Client: What are the two sequences?

Consultant: The target is coenzyme PQQ synthesis protein D (PqqD) from Actinoalloteichus: MSAPETPAPSTSVALAKGVSSTPVVDGLTLLDERSGMIYHLNHTGFLALTALLDGGTEAATAALCARYATTAQDARDDVVHLLATLEARRLVIRA

The starting design is a 64-residue minibinder: SSLMRRLFDAIKAASEAGVPVEEIERIRARPGKPGGNTTEISSENEEAVEEAIEELEELVKENQ

Co-folded model of the target and the binder:
Amino acid sequence: MSAPETPAPSTSVALAKGVSSTPVVDGLTLLDERSGMIYHLNHTGFLALTALLDGGTEAATAALCARYATTAQDARDDVVHLLATLEARRLVIRA
Amino acid sequence: SSLMRRLFDAIKAASEAGVPVEEIERIRARPGKPGGNTTEISSENEEAVEEAIEELEELVKENQ
């Protein structure tokens, strides 16, 4: 027997208010309307951010492992680094 | 702010029009700063941003 596991809300990630995004051929471009800054994420960052928004660090780690020849540890380290970068620029928030 | 919104829209339009990725990368890199995993672009050099917008808009016309 097994019990269903409820997702932890502390792992939820959302785009900050005032951030616009558009997929482009080589990744994802973000505009922060508050600062007037543009950021471009390559395909790896785009995949990771998309999965972060959907299911947090666990989903992003799994998405990277499914697409690239990488270990779960390396993928999680990359996700944590990306998330820290985006948070430092106030592009995302933890819900 | 309106200048950077124009650049954002120009990048989006170029991608949608089928402008080659190499051209978009090249143009985006001029006003951009390397930032490890990301390229960051500000209005610090407004002339470079304006040139990038004009170049993207011209490429969109060439692809239509």

Client: Where is the site?

Consultant: The binder's first helix lies across the target's strands, around S20 to T22 and T29 to L31, while its second helix approaches the target's D26 loop. Its second strand pairs with the target's I38 to H40, beside a target helix bearing L82 and R89. All structures here are computed rather than measured, and every verdict on binding comes from a prediction about the interface.

Client: The first step combines R5Y and E40Q. The binder's R5 forms a salt bridge with target E33, and its E40 forms one with target R89 while resting against Y39.

Consultant: The pair is predicted to destabilize the complex severely. No reliable pose emerges. Losing the charge pairs is a plausible cause, but the two effects cannot be separated.

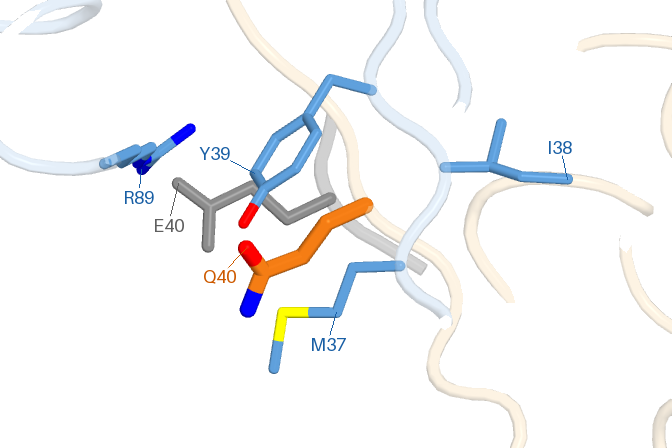
E40Q near target Y39 and R89, with the old side chain gray, the new one orange and target residues blue. Each close-up shows one of several predicted models, with close polar atoms joined by dashes; the description keeps to bonds found in a majority of the models.

Client: What about T38I? This threonine in the binder's second strand touches target L41.

Consultant: It is predicted to stabilize the complex and becomes the current lead. Isoleucine keeps L41 and adds the target's Y39 and L82. It probably suits this hydrophobic patch better than a hydroxyl does, while retaining the beta branching that strands favor.

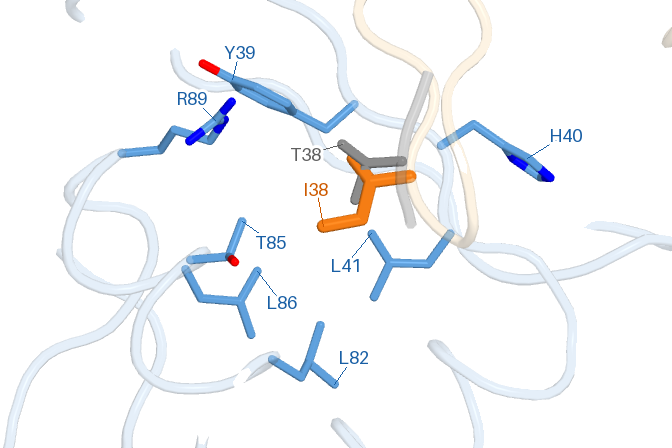
T38I with target Y39, L41 and L82.

Client: Next is F8H, in the first helix. The phenylalanine covers target S20 to T22 and T29 to L31.

Consultant: The prediction is a large destabilization. Histidine hydrogen bonds to the target's T22 and touches L31, but gives up the rest. A smaller, polar ring seems a poor substitute for broad coverage.

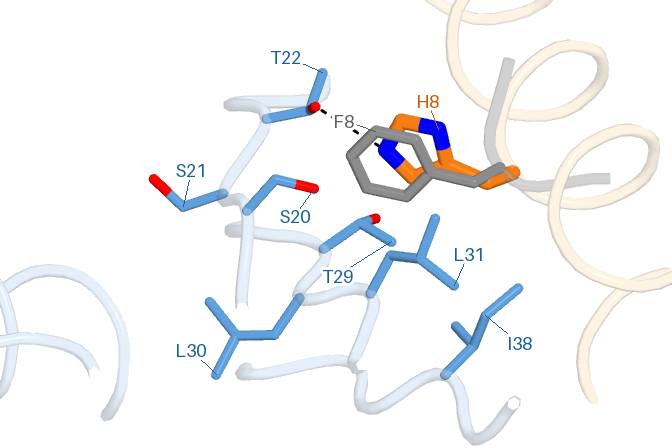
F8H with target S20 to T22 and T29 to L31.

Client: And E40L with I41Q? Binder E40 touches target Y39 and pairs with R89. Binder I41 meets target I38 through a backbone hydrogen bond and side-chain contact.

Consultant: Together they are predicted to destabilize the complex greatly, leaving no trustworthy pose. One removes a charge and the other makes a hydrophobic position polar, so either could be responsible.

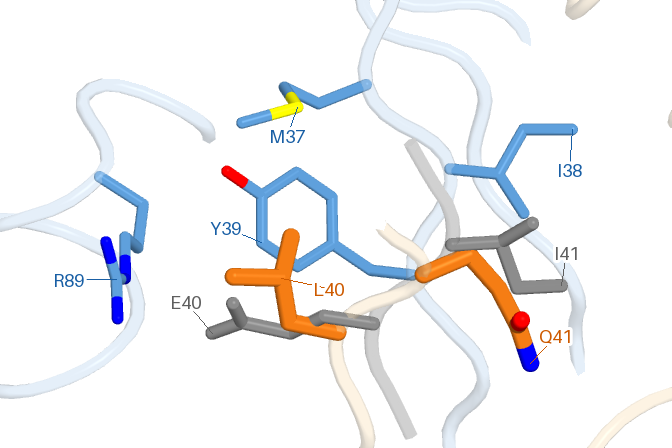
E40L and I41Q with target M37, I38, Y39 and R89.

Client: How does F8I fare on the strand surface that phenylalanine covers?

Consultant: It is predicted to destabilize the complex sharply, and the binder cannot be placed with confidence. Hydrophobicity alone appears insufficient, perhaps because isoleucine lacks a broad, flat face.

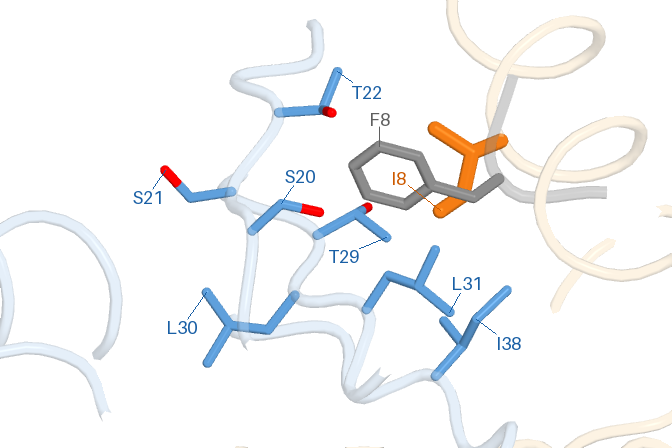
F8I with target T22, T29 and L31.

Client: Then M4L, where the first helix meets target G36 and I38?

Consultant: A large loss of stability is predicted. Yet leucine keeps those neighbors and adds target M37, and the binder's I38 gains target T85. The contacts do not explain this result.

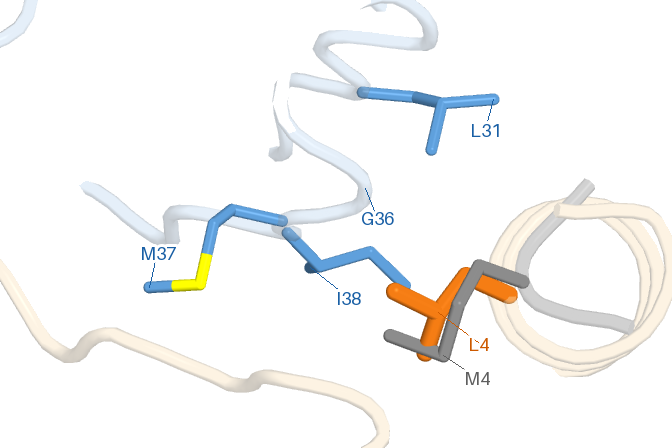
M4L with target G36, M37 and I38.

Client: K12E reverses a charge in the first helix, where lysine leans on target T22.

Consultant: Predicted stability is essentially unchanged, so the current lead keeps lysine. Glutamate still touches the target's T22 and also hydrogen bonds to it. That neutral partner apparently accepts either charge.

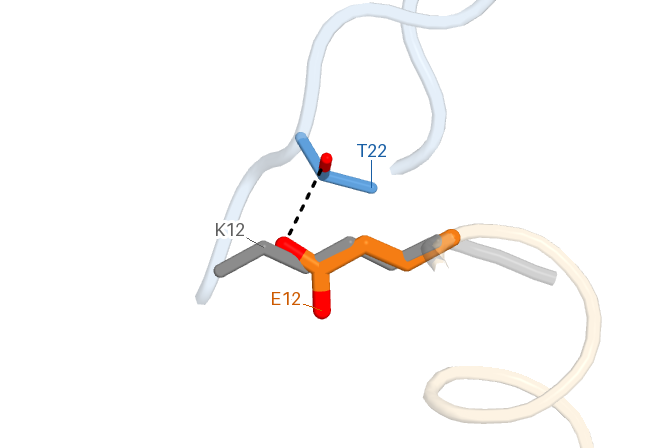
K12E beside target T22.

Client: Further along that helix comes S15R. Serine touches target V24 and hydrogen bonds to the backbone of V25.

Consultant: Arginine is predicted to destabilize the complex heavily. With no dependable pose, I can only infer that it is too long for a spot so near the target's backbone.

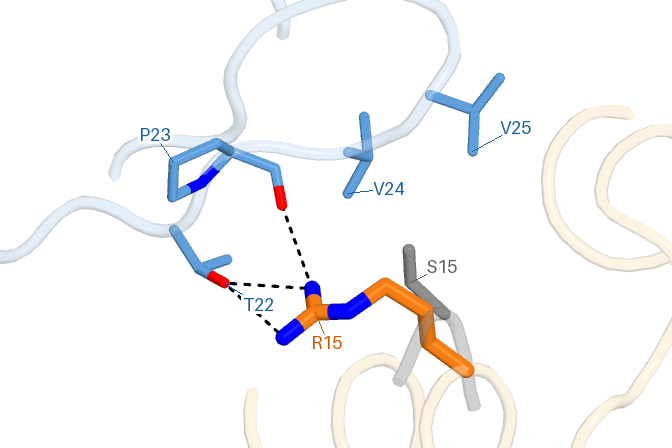
S15R with target V24 and V25.

Client: What does I41E do to the strand position that lies against target I38?

Consultant: The complex is predicted to be far less stable. No credible arrangement is found, possibly because a carboxylate is costly to bury against a hydrophobic side chain.

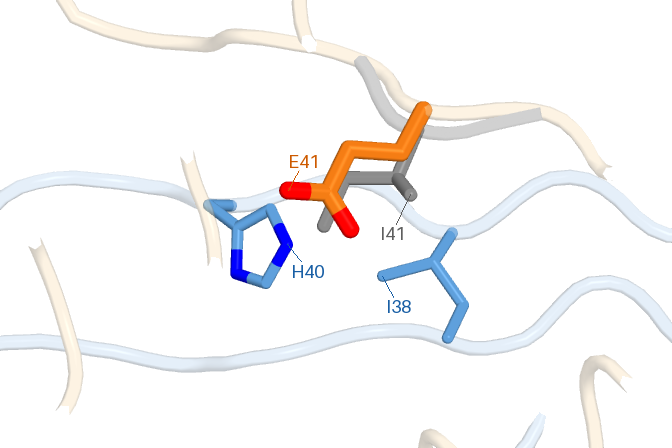
I41E with target I38 and H40.

Client: Now N37E, in a binder loop. Asparagine hydrogen bonds with target N42, including backbone to backbone, and touches T44.

Consultant: The predicted effect is negligible, and asparagine stays. Glutamate only grazes the target's H40 to N42, H81 and L82, and binder I38 loses target L82. The loop's hydrogen bonds therefore seem dispensable.

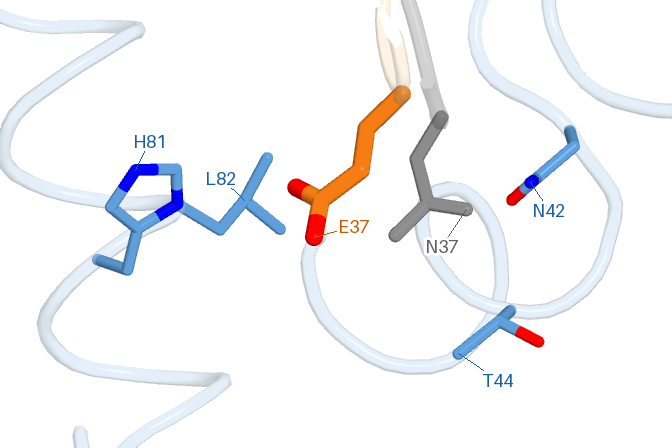
N37E with target N42, T44, H81 and L82.

Client: And I41K, putting a positive charge where isoleucine meets target I38?

Consultant: This is predicted to destabilize the complex strongly. Lysine merely brushes the target's G36 and M37, its backbone bond is gone, and binder I38 loses target L82. Neither charge seems compatible with the strand pairing here.

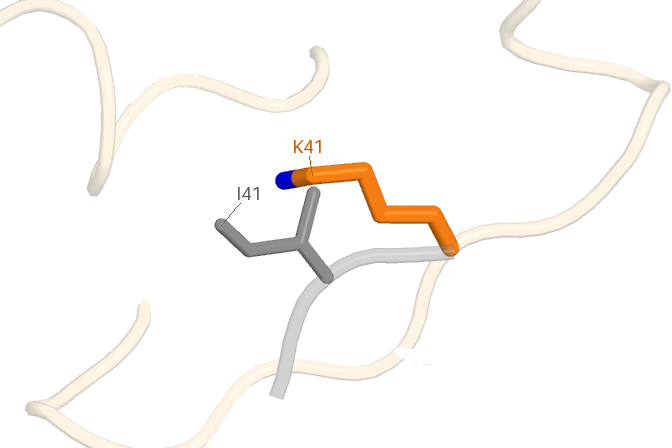
I41K with the earlier binder overlaid on the new pose, and no target residue near enough to draw.

Client: What about E25R in the second helix? The glutamate sits close to target D26, which is also negative.

Consultant: Arginine is predicted to stabilize the complex, so it joins T38I in the current lead. It lies against the target's D26 and forms a salt bridge, likely turning repulsion into attraction.

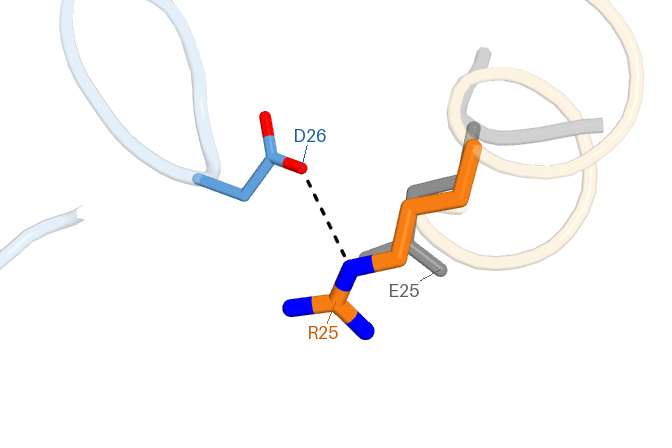
E25R beside target D26.

Client: The next step pairs R28Q with I38L. Binder R28 has a salt bridge to target D26 and touches H40, while binder I38 contacts target Y39, L41 and L82.

Consultant: Predicted stability falls steeply. Glutamine makes no lasting target contact, and leucine trades the target's L82 for L86. Binder R25 also loses close packing with D26, though binder E40 draws against target R89. The missing salt bridge may matter, but neither replacement is isolated.

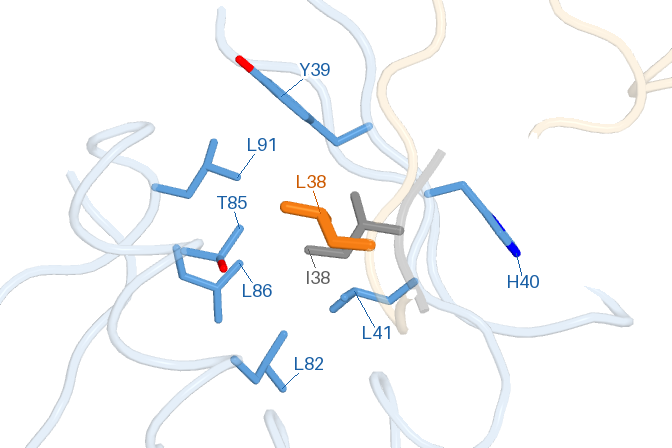
I38L with target Y39, L41, L82 and L86.

Client: E40D shortens the binder's acid that meets target Y39 and R89.

Consultant: That is predicted to leave the complex about as stable, and the current lead retains glutamate. Aspartate preserves the Y39 contact and the salt bridge, although binder I38 loses target L82. Side-chain length seems flexible when the charge remains.

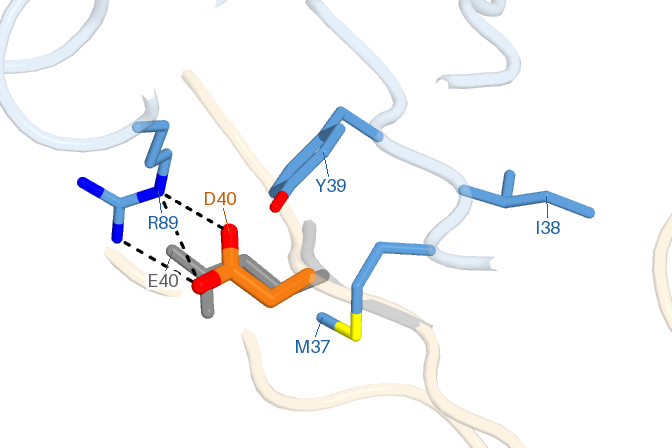
E40D with target Y39 and R89.

Client: And R28K, at the arginine that reaches target D26 and H40?

Consultant: It is predicted to destabilize the complex substantially. Lysine loses the salt bridge and only skims the target's T29 and H40, and binder I38 again loses target L82. Arginine's reach and flat guanidinium group probably matter beyond its charge.

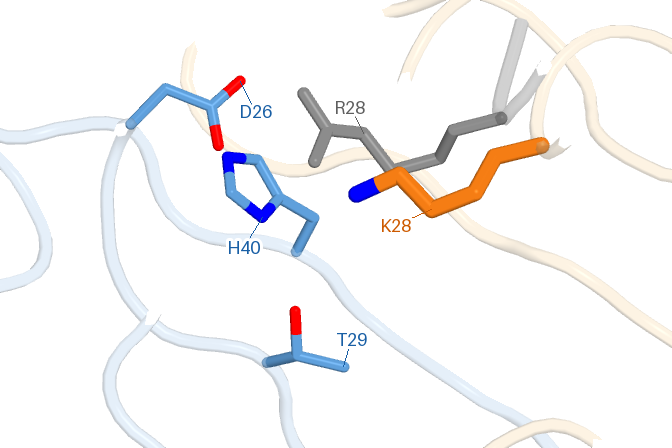
R28K with target D26, T29 and H40.

Client: How about S15P, replacing the serine against target V24 and the V25 backbone?

Consultant: Proline is predicted to destabilize the complex, though less than arginine does. It makes faint contact with both valines and loses the hydrogen bond. Binder I11 gains target T29 and binder R28 hydrogen bonds to target H40, apparently without compensating. Proline may also strain the helix.

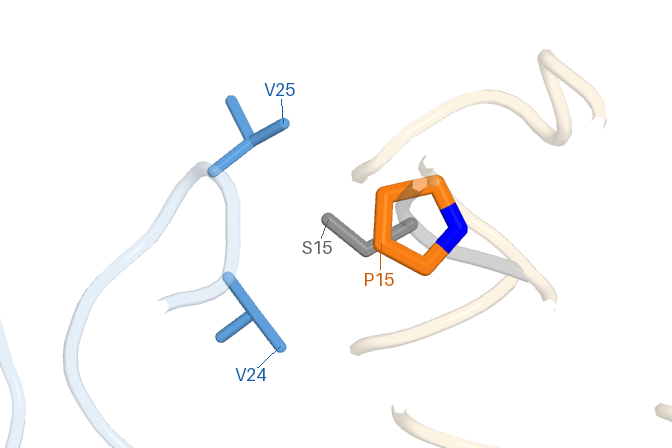
S15P with target V24 and V25.

Client: F8H comes up again, now with T38I and E25R present. Phenylalanine still spans the same target strands.

Consultant: Once more, a major destabilization is predicted. Histidine hydrogen bonds to target T22 and touches T29 and L31. Binder R28 and E40 gain contacts with target H40 and R89 respectively, while binder I38 loses target L82. Reduced coverage of the strands remains the likely reason.

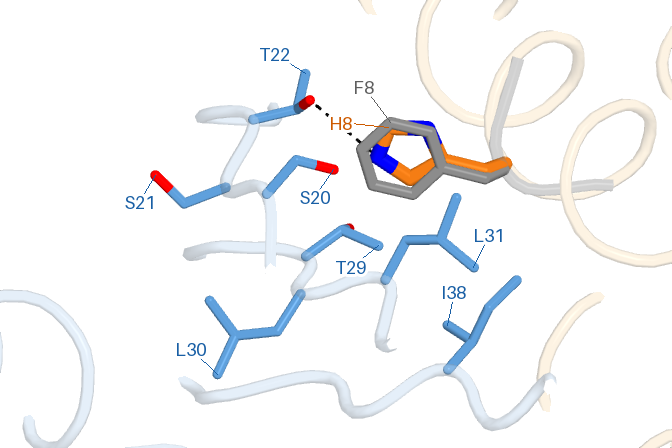
F8H with target T22, T29 and L31.

Client: What happens with I41Y, an aromatic ring in place of the isoleucine facing target I38?

Consultant: It is predicted to make the complex much less stable. Tyrosine keeps both the backbone bond and the side-chain contact, so these offer no explanation. Across the variants, this position seems to prefer something compact and nonpolar.

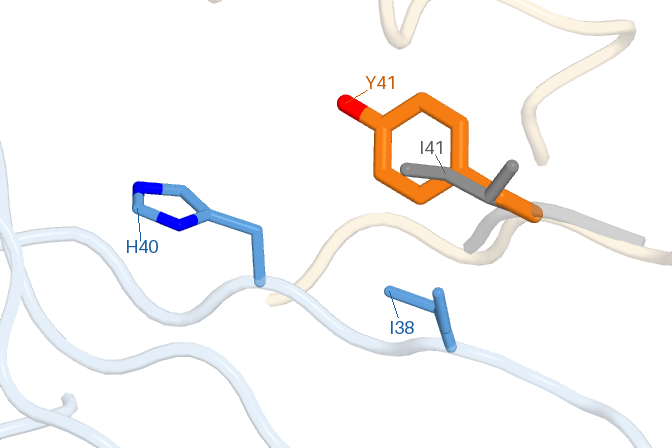
I41Y with target I38 and H40.

Client: Then P31I with G35N, in the binder's second helix and first strand? Neither original residue touches the target consistently.

Consultant: The combination is predicted to stabilize the complex and becomes the current lead. Binder I31 still has no regular target contact, N35 lightly brushes target H81, T85 and R89, and binder R28 hydrogen bonds to target H40. These modest changes hardly explain the gain. An effect on the binder's own fold is possible, but neither replacement can be credited alone.

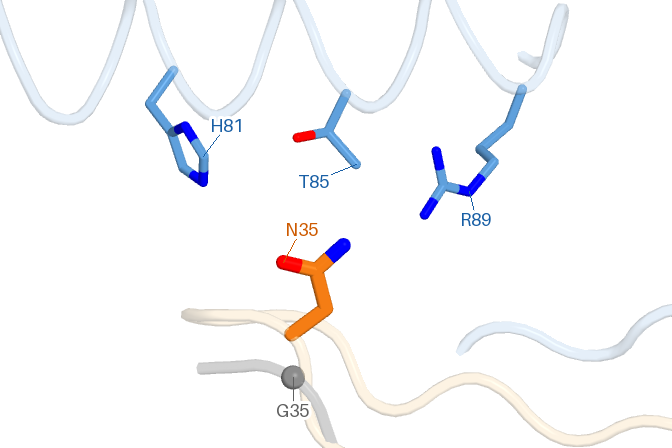
G35N with target H81, T85 and R89.

Client: Which design is best overall?

Consultant: The one carrying E25R, P31I, G35N and T38I. It has a confidently modelled interface and is predicted to form a far more stable complex than the starting design: SSLMRRLFDAIKAASEAGVPVEEIRRIRARIGKPNGNITEISSENEEAVEEAIEELEELVKENQ

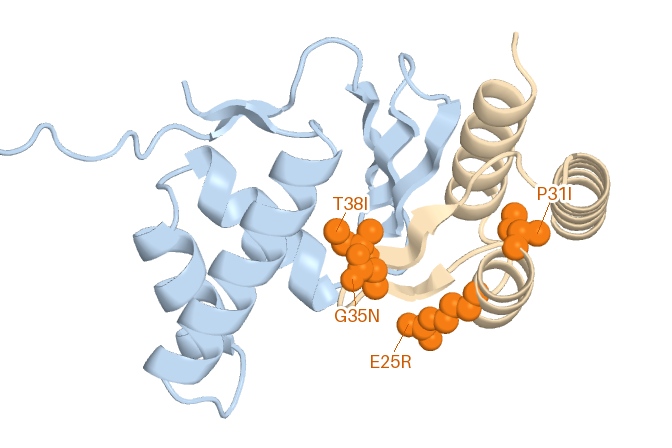
The whole final complex, with the target pale blue, the binder pale orange and side chains that differ from the start as orange spheres.

Client: So what does this target want from a binder?

Consultant: In the binder's first helix, the predictions favor phenylalanine at 8 to cover the target's strands, methionine at 4 beside target G36 and I38, and a small hydrogen bonding serine at 15 against the V25 backbone. In the second helix, they favor arginines at 25 and 28 around target D26. On the paired strand, they favor isoleucine at 38 for the target's Y39, L41 and L82, and at 41 for target I38.

Keeping binder R5 opposite target E33 and an acid at 40 opposite target R89 looks prudent, although those charges are only removed alongside other replacements. I31 and N35 are supported as a pair, and binder positions 12 and 37 tolerate glutamate.

The predictions argue against an acid facing target D26. On the binder, they also disfavor leucine at 4, histidine or isoleucine at 8, arginine or proline at 15, lysine at 28, and a charge or tyrosine at 41.